Target, human BTB/POZ domain-containing protein 19 (BTBD19): MEPLGLVVHGKAEPFSAALRSLVNNPRYSDVCFVVGQERQEVFAHRCLLACRCNFFQRLLGTEPGPGVPSPVVLSTVPTEAFLAVLEFLYTNSVKLYRHSVLEVLTAAVEYGLEELRELCLQFVVKVLDVDLVCEALQVAVTFGLGQLQERCVAFIEAHSQEALRTRGFLELSAAALLPLLRSDKLCVDEAELVRAARSWARVGAAVLERPVAEVAAPVVKELRLALLAPAELSALEEQNRQEPLIPVEQIVEAWKCHALRRGDEARGAPCRRRRGTLPREHHRFLDLSFK

Starting minibinder, 81 residues: SKIVFIRIWAWRHSPERIIRWAWEEAREYAEEGYEVWIFIYGGTEEELRRIFEALKELLEKAGLKVRIEIKDGWIWIEARE

Folding the sequences together gives this model.
Amino acid sequence: MEPLGLVVHGKAEPFSAALRSLVNNPRYSDVCFVVGQERQEVFAHRCLLACRCNFFQRLLGTEPGPGVPSPVVLSTVPTEAFLAVLEFLYTNSVKLYRHSVLEVLTAAVEYGLEELRELCLQFVVKVLDVDLVCEALQVAVTFGLGQLQERCVAFIEAHSQEALRTRGFLELSAAALLPLLRSDKLCVDEAELVRAARSWARVGAAVLERPVAEVAAPVVKELRLALLAPAELSALEEQNRQEPLIPVEQIVEAWKCHALRRGDEARGAPCRRRRGTLPREHHRFLDLSFK
Amino acid sequence: SKIVFIRIWAWRHSPERIIRWAWEEAREYAEEGYEVWIFIYGGTEEELRRIFEALKELLEKAGLKVRIEIKDGWIWIEARE
Repeated sequence: MEPLGLVVHGKAEPFSAALRSLVNNPRYSDVCFVVGQERQEVFAHRCLLACRCNFFQRLLGTEPGPGVPSPVVLSTVPTEAFLAVLEFLYTNSVKLYRHSVLEVLTAAVEYGLEELRELCLQFVVKVLDVDLVCEALQVAVTFGLGQLQERCVAFIEAHSQEALRTRGFLELSAAALLPLLRSDKLCVDEAELVRAARSWARVGAAVLERPVAEVAAPVVKELRLALLAPAELSALEEQNRQEPLIPVEQIVEAWKCHALRRGDEARGAPCRRRRGTLPREHHRFLDLSFK
Repeated sequence: SKIVFIRIWAWRHSPERIIRWAWEEAREYAEEGYEVWIFIYGGTEEELRRIFEALKELLEKAGLKVRIEIKDGWIWIEARE
């Protein structure tokens, strides 16, 4: 017969506050991180890190090295984001802010902190806006965060013209841009979308030190050139001669669609108008058989 | 047991620049006695494979003990003397 036992609990707030007081506190610390571009020193406690995080358990080992503790350099994580991670590890809670949550999310993924990752994801969705959404999409694509990716794409579809004008859009990788260009729900006229793609490719060309056409190659097939008016196609050809963006074969296929007065598709981009865009006179020829 | 952890966004830099950056950081810190951990995220599969093979070759030729993996858009490098 086992004795009857009862689990009892002390107050959570004083316990959490005591542990929070150890965040970045040299008292009793046995590891010093050198964090970010500014090489900010952050003091920490190996026992708390290792017991709460397998990444730190592996990184720090089970025993301190002999002599003076050696620094751990975290050269690319911002100090604010790292301190947020420490607060979560020490207290099982953290205050999240719109300006830093994507870096905290990144650190949570890097350190294998699944609960913090999920909490950050929930927060990002709540604070999503036109100025954050493209950066959030990039993070989602980079780390394979499918739910966040879907929410970002849906947000951009609802705010298409505004989102395409942001710096975050210009800084997207090709992999992050593809889901947007594939979407029938992207509410942007195709001529405007071609201009946005060229602006995007120019920024990528400068950053990657590669020709615009090479940067654009992974995404240009998703542009629906048959939707352009003949005058717009002609202007595109002139622009393409001066600054190549789109393979000439793709432009030729668009001309074939106009010349044959059919919605024929070459293998590649569909002829469908994006949902919510205004119909144009030449679109009638692309959809003749099914009116 | 000194360690340095470096994150690189592959889609923000050319493959050649990433290779040089990672090589220089790894060599510099390893000479100071650090174990070097480098995570490279994003980029196309082709670009990441190119970076992977170049860095593996460069780091091993430098006499470093290297553990390097590539998985679904991630390169993980652990290097030490």

At the site, the binder's first strand paired backbone to backbone with target Val73 and Ser75, beside the hydrophobic Leu59 and Leu74. Binder Arg7 formed salt bridges with target Glu103 and Glu110, binder Trp9 and Tyr41 lay against target Thr142 and Phe143, and the binder's first helix reached target Arg210. All structures and effects on binding were computed, not measured.

## Design 1

Together, I3F, W11Q and W76D were predicted to make the binder bind far worse. In its first strand, Phe3 kept the contact with target Leu59 and added Pro71 and Val72. In the following loop, Gln11 traded packing against target Gln138 for a hydrogen bond to Thr142, while fourth-strand Asp76 met target Arg58 through a salt bridge instead of an aromatic face. The new polar contacts may not have compensated for the lost tryptophan surface, but no substitution was isolated. The starting sequence remained the working design.

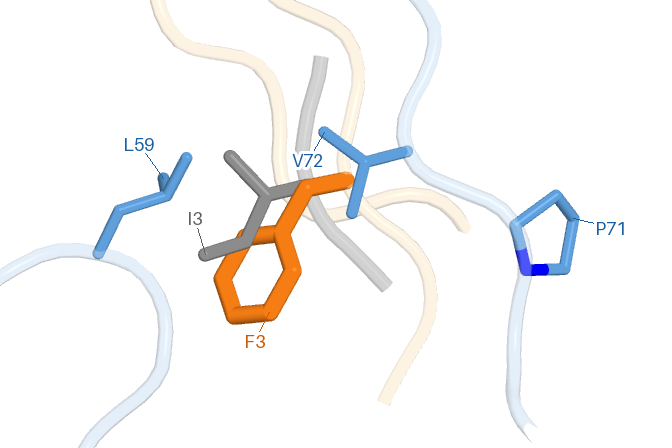
I3F with target Leu59, Pro71 and Val72, showing the old side chain in gray, the new in orange and target residues in blue. Only one of the repeated predictions is pictured each time, with dashes for its possible hydrogen bonds; the text follows the consensus of the predictions, so the two can differ.

## Design 2

With A10L, W21Y and W74T introduced, predicted affinity rose slightly. Binder positions 10 (loop) and 21 (first helix) had no lasting target contact before or after, and fourth-strand Thr74 gave up the tryptophan's contacts with target Val109 and Phe143. The contacts did not explain the gain. This became the working design.

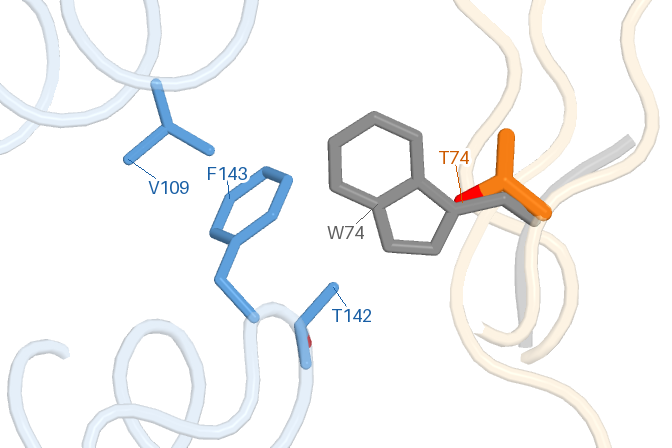
W74T with target Val109, Thr142 and Phe143.

## Design 3

In modelled binding, the L10A, R12L, W23L variant was probably impaired. Binder Leu12 only grazed target Val207 and Leu208, as arginine had, so the more hydrophobic loop found no extra packing. Positions 10 and 23 stayed off the interface, leaving the cause unclear. The design was dropped.

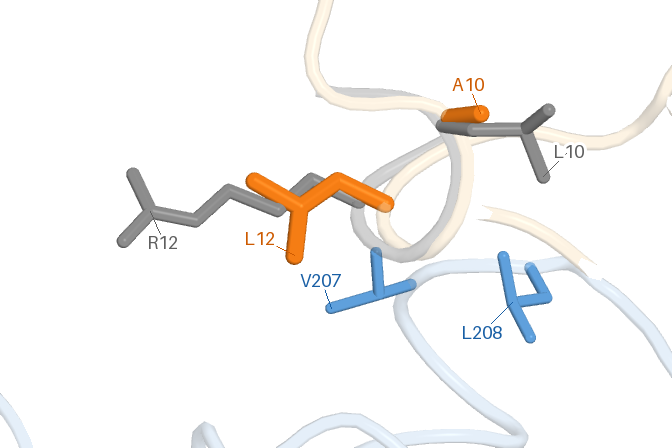
R12L and L10A with target Val207 and Leu208.

## Design 4

Given L10A, R12F and E25D, the binder was expected to bind far worse, and the design was discarded. Previously, its loop residue Arg12 had brushed target Val207 and Leu208, while Leu10 and first-helix Glu25 made no persistent contact. The variant could not be placed reliably on the target, so its contacts could not be interpreted.

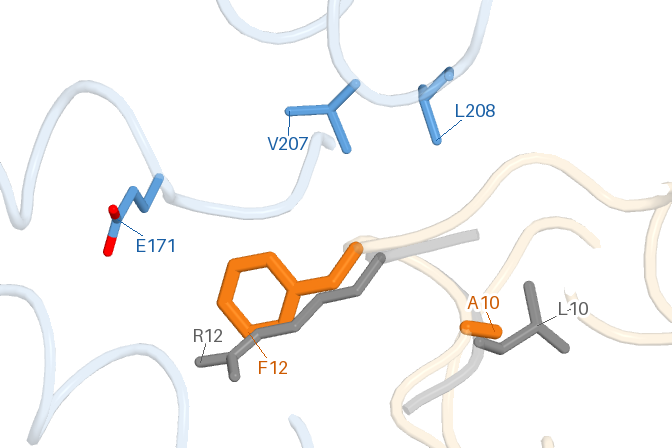
R12F and L10A with target Glu171, Val207 and Leu208.

## Design 5

L10A, H13Y and F39L left predicted binding about the same. In the binder's loop, His13 had skimmed target Val207 and Leu208, and Tyr13 skimmed only Leu208. Positions 10 and 39 (second strand) held no stable contact with either side chain, consistent with the neutral result. The working design stood.

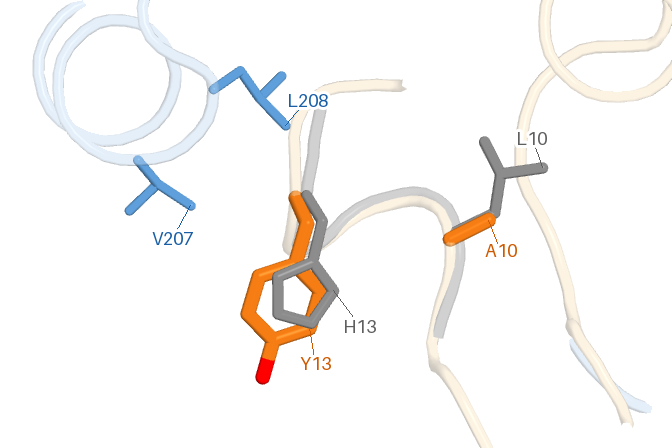
H13Y and L10A with target Val207 and Leu208.

## Design 6

With H13I, E16D and R17H introduced, computed affinity fell sharply. Binder Ile13 remained peripheral. In the first helix, the shorter Asp16 lost the salt bridge to target Arg210, and His17 still touched target Glu209 but offered a hydrogen bond in place of arginine's salt bridge. Weaker charge pairing was a plausible cause, since histidine is largely neutral. None of the substitutions was kept.

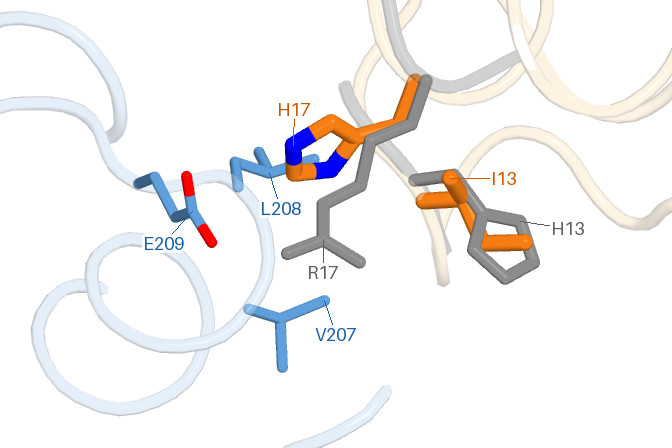
R17H and H13I with target Val207, Leu208 and Glu209.

## Design 7

In predicted binding, the I3W, F5M, L10A variant was improved. Binder Trp3 rested on target Leu59 as isoleucine had, but also hydrogen-bonded to its backbone, which an indole NH allows, and strand pairing extended to target Pro71. Flexible Met5 preserved phenylalanine's contacts with target Phe55 and Leu74, and Ala10 lightly touched target Leu208. The added hydrogen bonds may have helped, although the individual contributions were not separated. This became the working design.

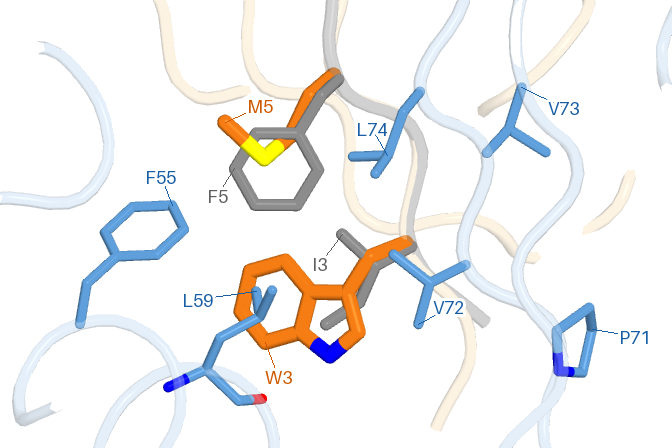
F5M and I3W with target Phe55, Leu59, Pro71, Val72, Val73 and Leu74.

## Design 8

Given M5Y, F39R and E45P, the binder was expected to bind much as before. Its Tyr5 kept target Phe55, left Leu74 and hydrogen-bonded to Glu110. Binder Arg39 scarcely reached that glutamate, and second-helix position 45 stayed clear of the target. Binder Trp3 lost its pairing with target Pro71, so gains and losses may have cancelled. The design was not adopted.

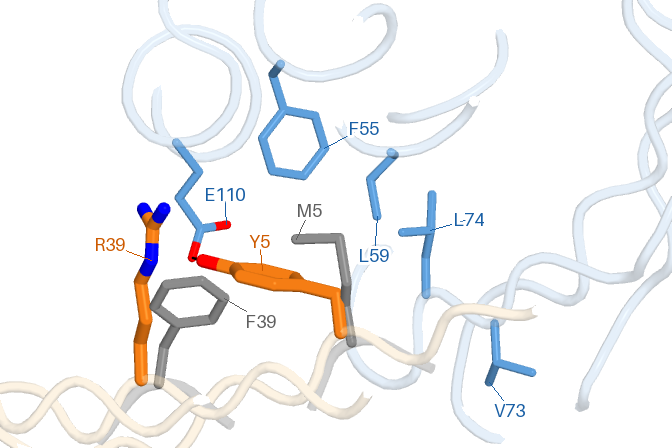
M5Y and F39R with target Phe55, Leu59, Val73, Leu74 and Glu110.

## Design 9

M5Y, T44S and I68V made predicted binding worse. Here binder Tyr5 retained target Phe55 and Leu74 and added Leu59, while positions 44 (loop) and 68 (third strand) remained outside the interface. Binder Trp3 lost its hydrogen bond to target Leu59, and target Arg210 switched from binder Glu47 to Glu16. Because Design 8 had tolerated tyrosine, the decline could not be assigned to it alone. The working design was retained.

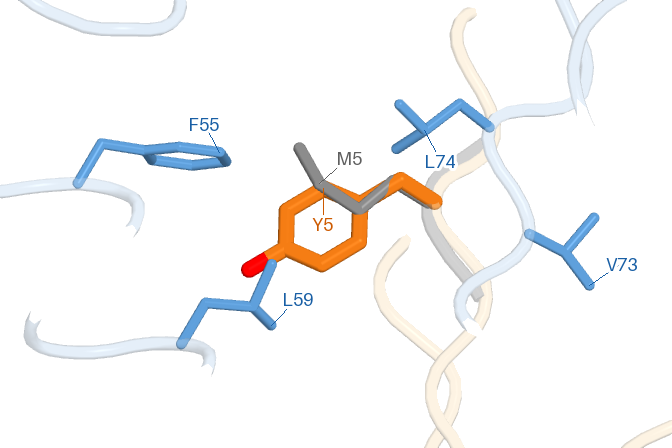
M5Y with target Phe55, Leu59, Val73 and Leu74.

## Design 10

With P15Q and R17K introduced, modelled affinity rose slightly. In the binder's first helix, Lys17 maintained arginine's salt bridge to target Glu209, and neither residue at position 15 engaged the target. The contacts gave no clear reason for the gain. Both substitutions were carried forward.

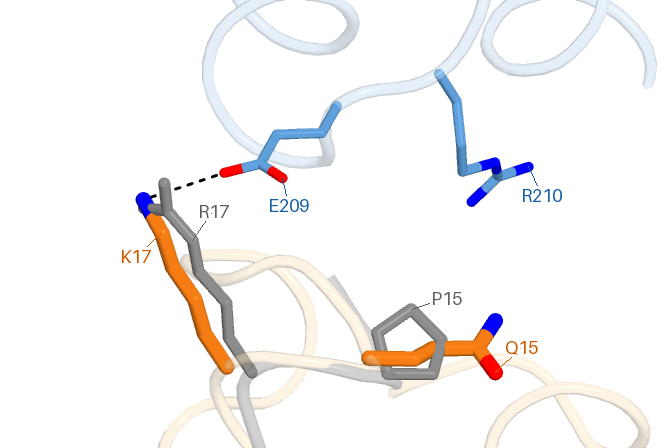
R17K and P15Q with target Glu209 and Arg210.

## Design 11

In computed binding, the W3I, E46D variant was essentially unchanged. Binder Ile3 lost the hydrogen bond to target Leu59 and the contact with Val72, yet still lay against Leu59 and paired with Pro71 and Val73. Second-helix position 46 stayed uninvolved. This suggested that the indole hydrogen bond was dispensable here. Neither substitution was kept.

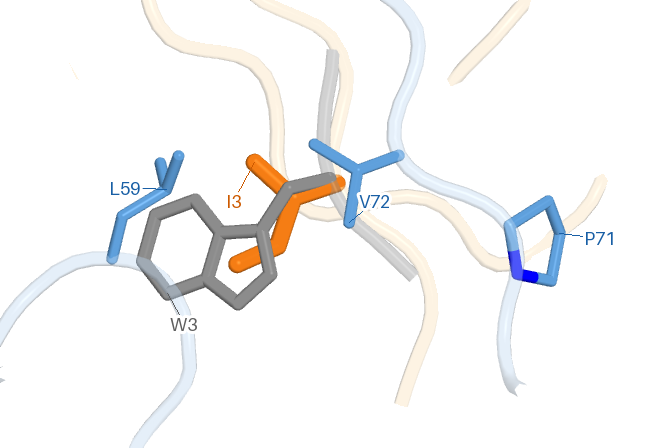
W3I with target Leu59, Pro71 and Val72.

## Design 12

Given K2E alone, the binder was expected to bind worse. Near the start of its first strand, Glu2 kept lysine's contact with target Pro71 and added Ser70. However, binder Trp3 no longer paired with target Pro71, and binder Lys17 lost its salt bridge to target Glu209. The charge reversal may have shifted how the binder sat, and it was rejected.

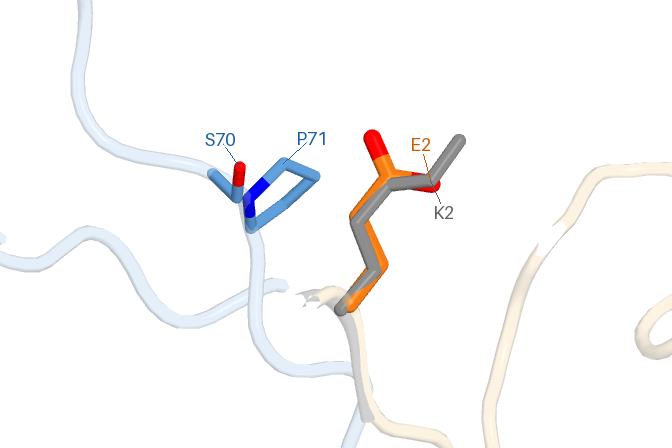
K2E with target Ser70 and Pro71.

## Design 13

M5F and K17R made little difference to predicted binding. Binder Phe5 retained target Phe55 and Leu74, exchanging methionine's contacts with Glu110 and Tyr111 for Leu59 and Val72. Binder Arg17 still paired with target Glu209, although Trp3 lost its hydrogen bond to target Leu59. Conserving hydrophobicity and charge apparently sufficed. The working design stood.

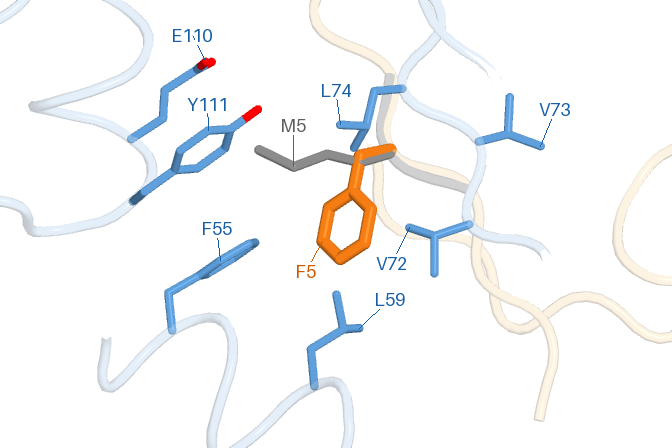
M5F with target Phe55, Leu59, Val72, Val73, Leu74, Glu110 and Tyr111.

## Design 14

With I6Y introduced, predicted affinity held about steady. In the binder's first strand, Ile6 had hardly reached target Ser75, whereas the larger Tyr6 leaned on Thr76. Neighbouring binder Met5 lost its backbone pairing with target Ser75, possibly offsetting the added packing. The substitution was not kept.

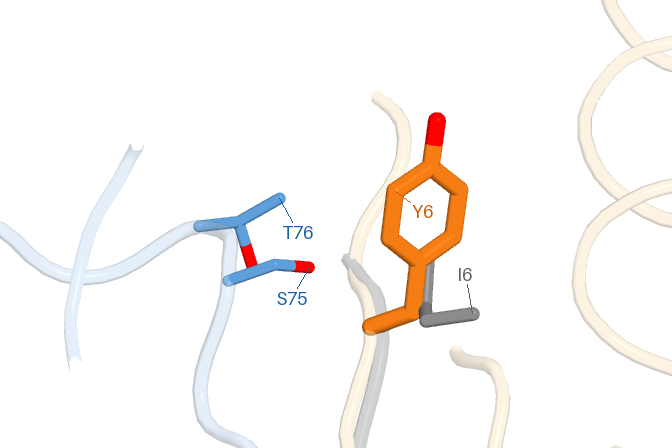
I6Y with target Ser75 and Thr76.

## Final design and target preferences

Design 10 was the best overall and was predicted to bind far better than the start, with a confidently modelled interface. It carried I3W, F5M, P15Q, R17K, W21Y and W74T, position 10 having returned to alanine.

Final sequence: SKWVMIRIWAWRHSQEKIIRYAWEEAREYAEEGYEVWIFIYGGTEEELRRIFEALKELLEKAGLKVRIEIKDGTIWIEARE

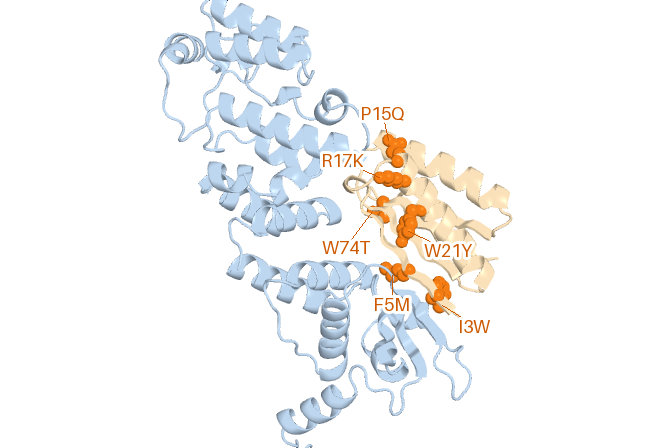
The final complex, with the target in pale blue, the binder in pale orange and side chains differing from the start as orange spheres.

The predictions favored a binder strand paired with target Pro71, Val73 and Ser75, presenting hydrophobic side chains to Phe55, Leu59 and Leu74. Tryptophan or isoleucine served at binder position 3, and methionine or phenylalanine at position 5. Binder Arg7 matched the acidic target residues Glu103 and Glu110, while aromatic Trp9, Trp11 and Tyr41 covered the target surface around Thr142 and Phe143. The roles of Arg7, Trp9 and Tyr41 rested on contacts alone, as they were never substituted.

At target Glu209 and Arg210, the predictions favored complementary charges: lysine or arginine at binder position 17, and a glutamate, finally Glu47, facing Arg210. They argued most directly against glutamate at binder position 2. Removing Trp11 and Trp76, weakening the charge pairs at positions 16 and 17, and making Arg12 hydrophobic also appeared best avoided, though each was tested only alongside other substitutions.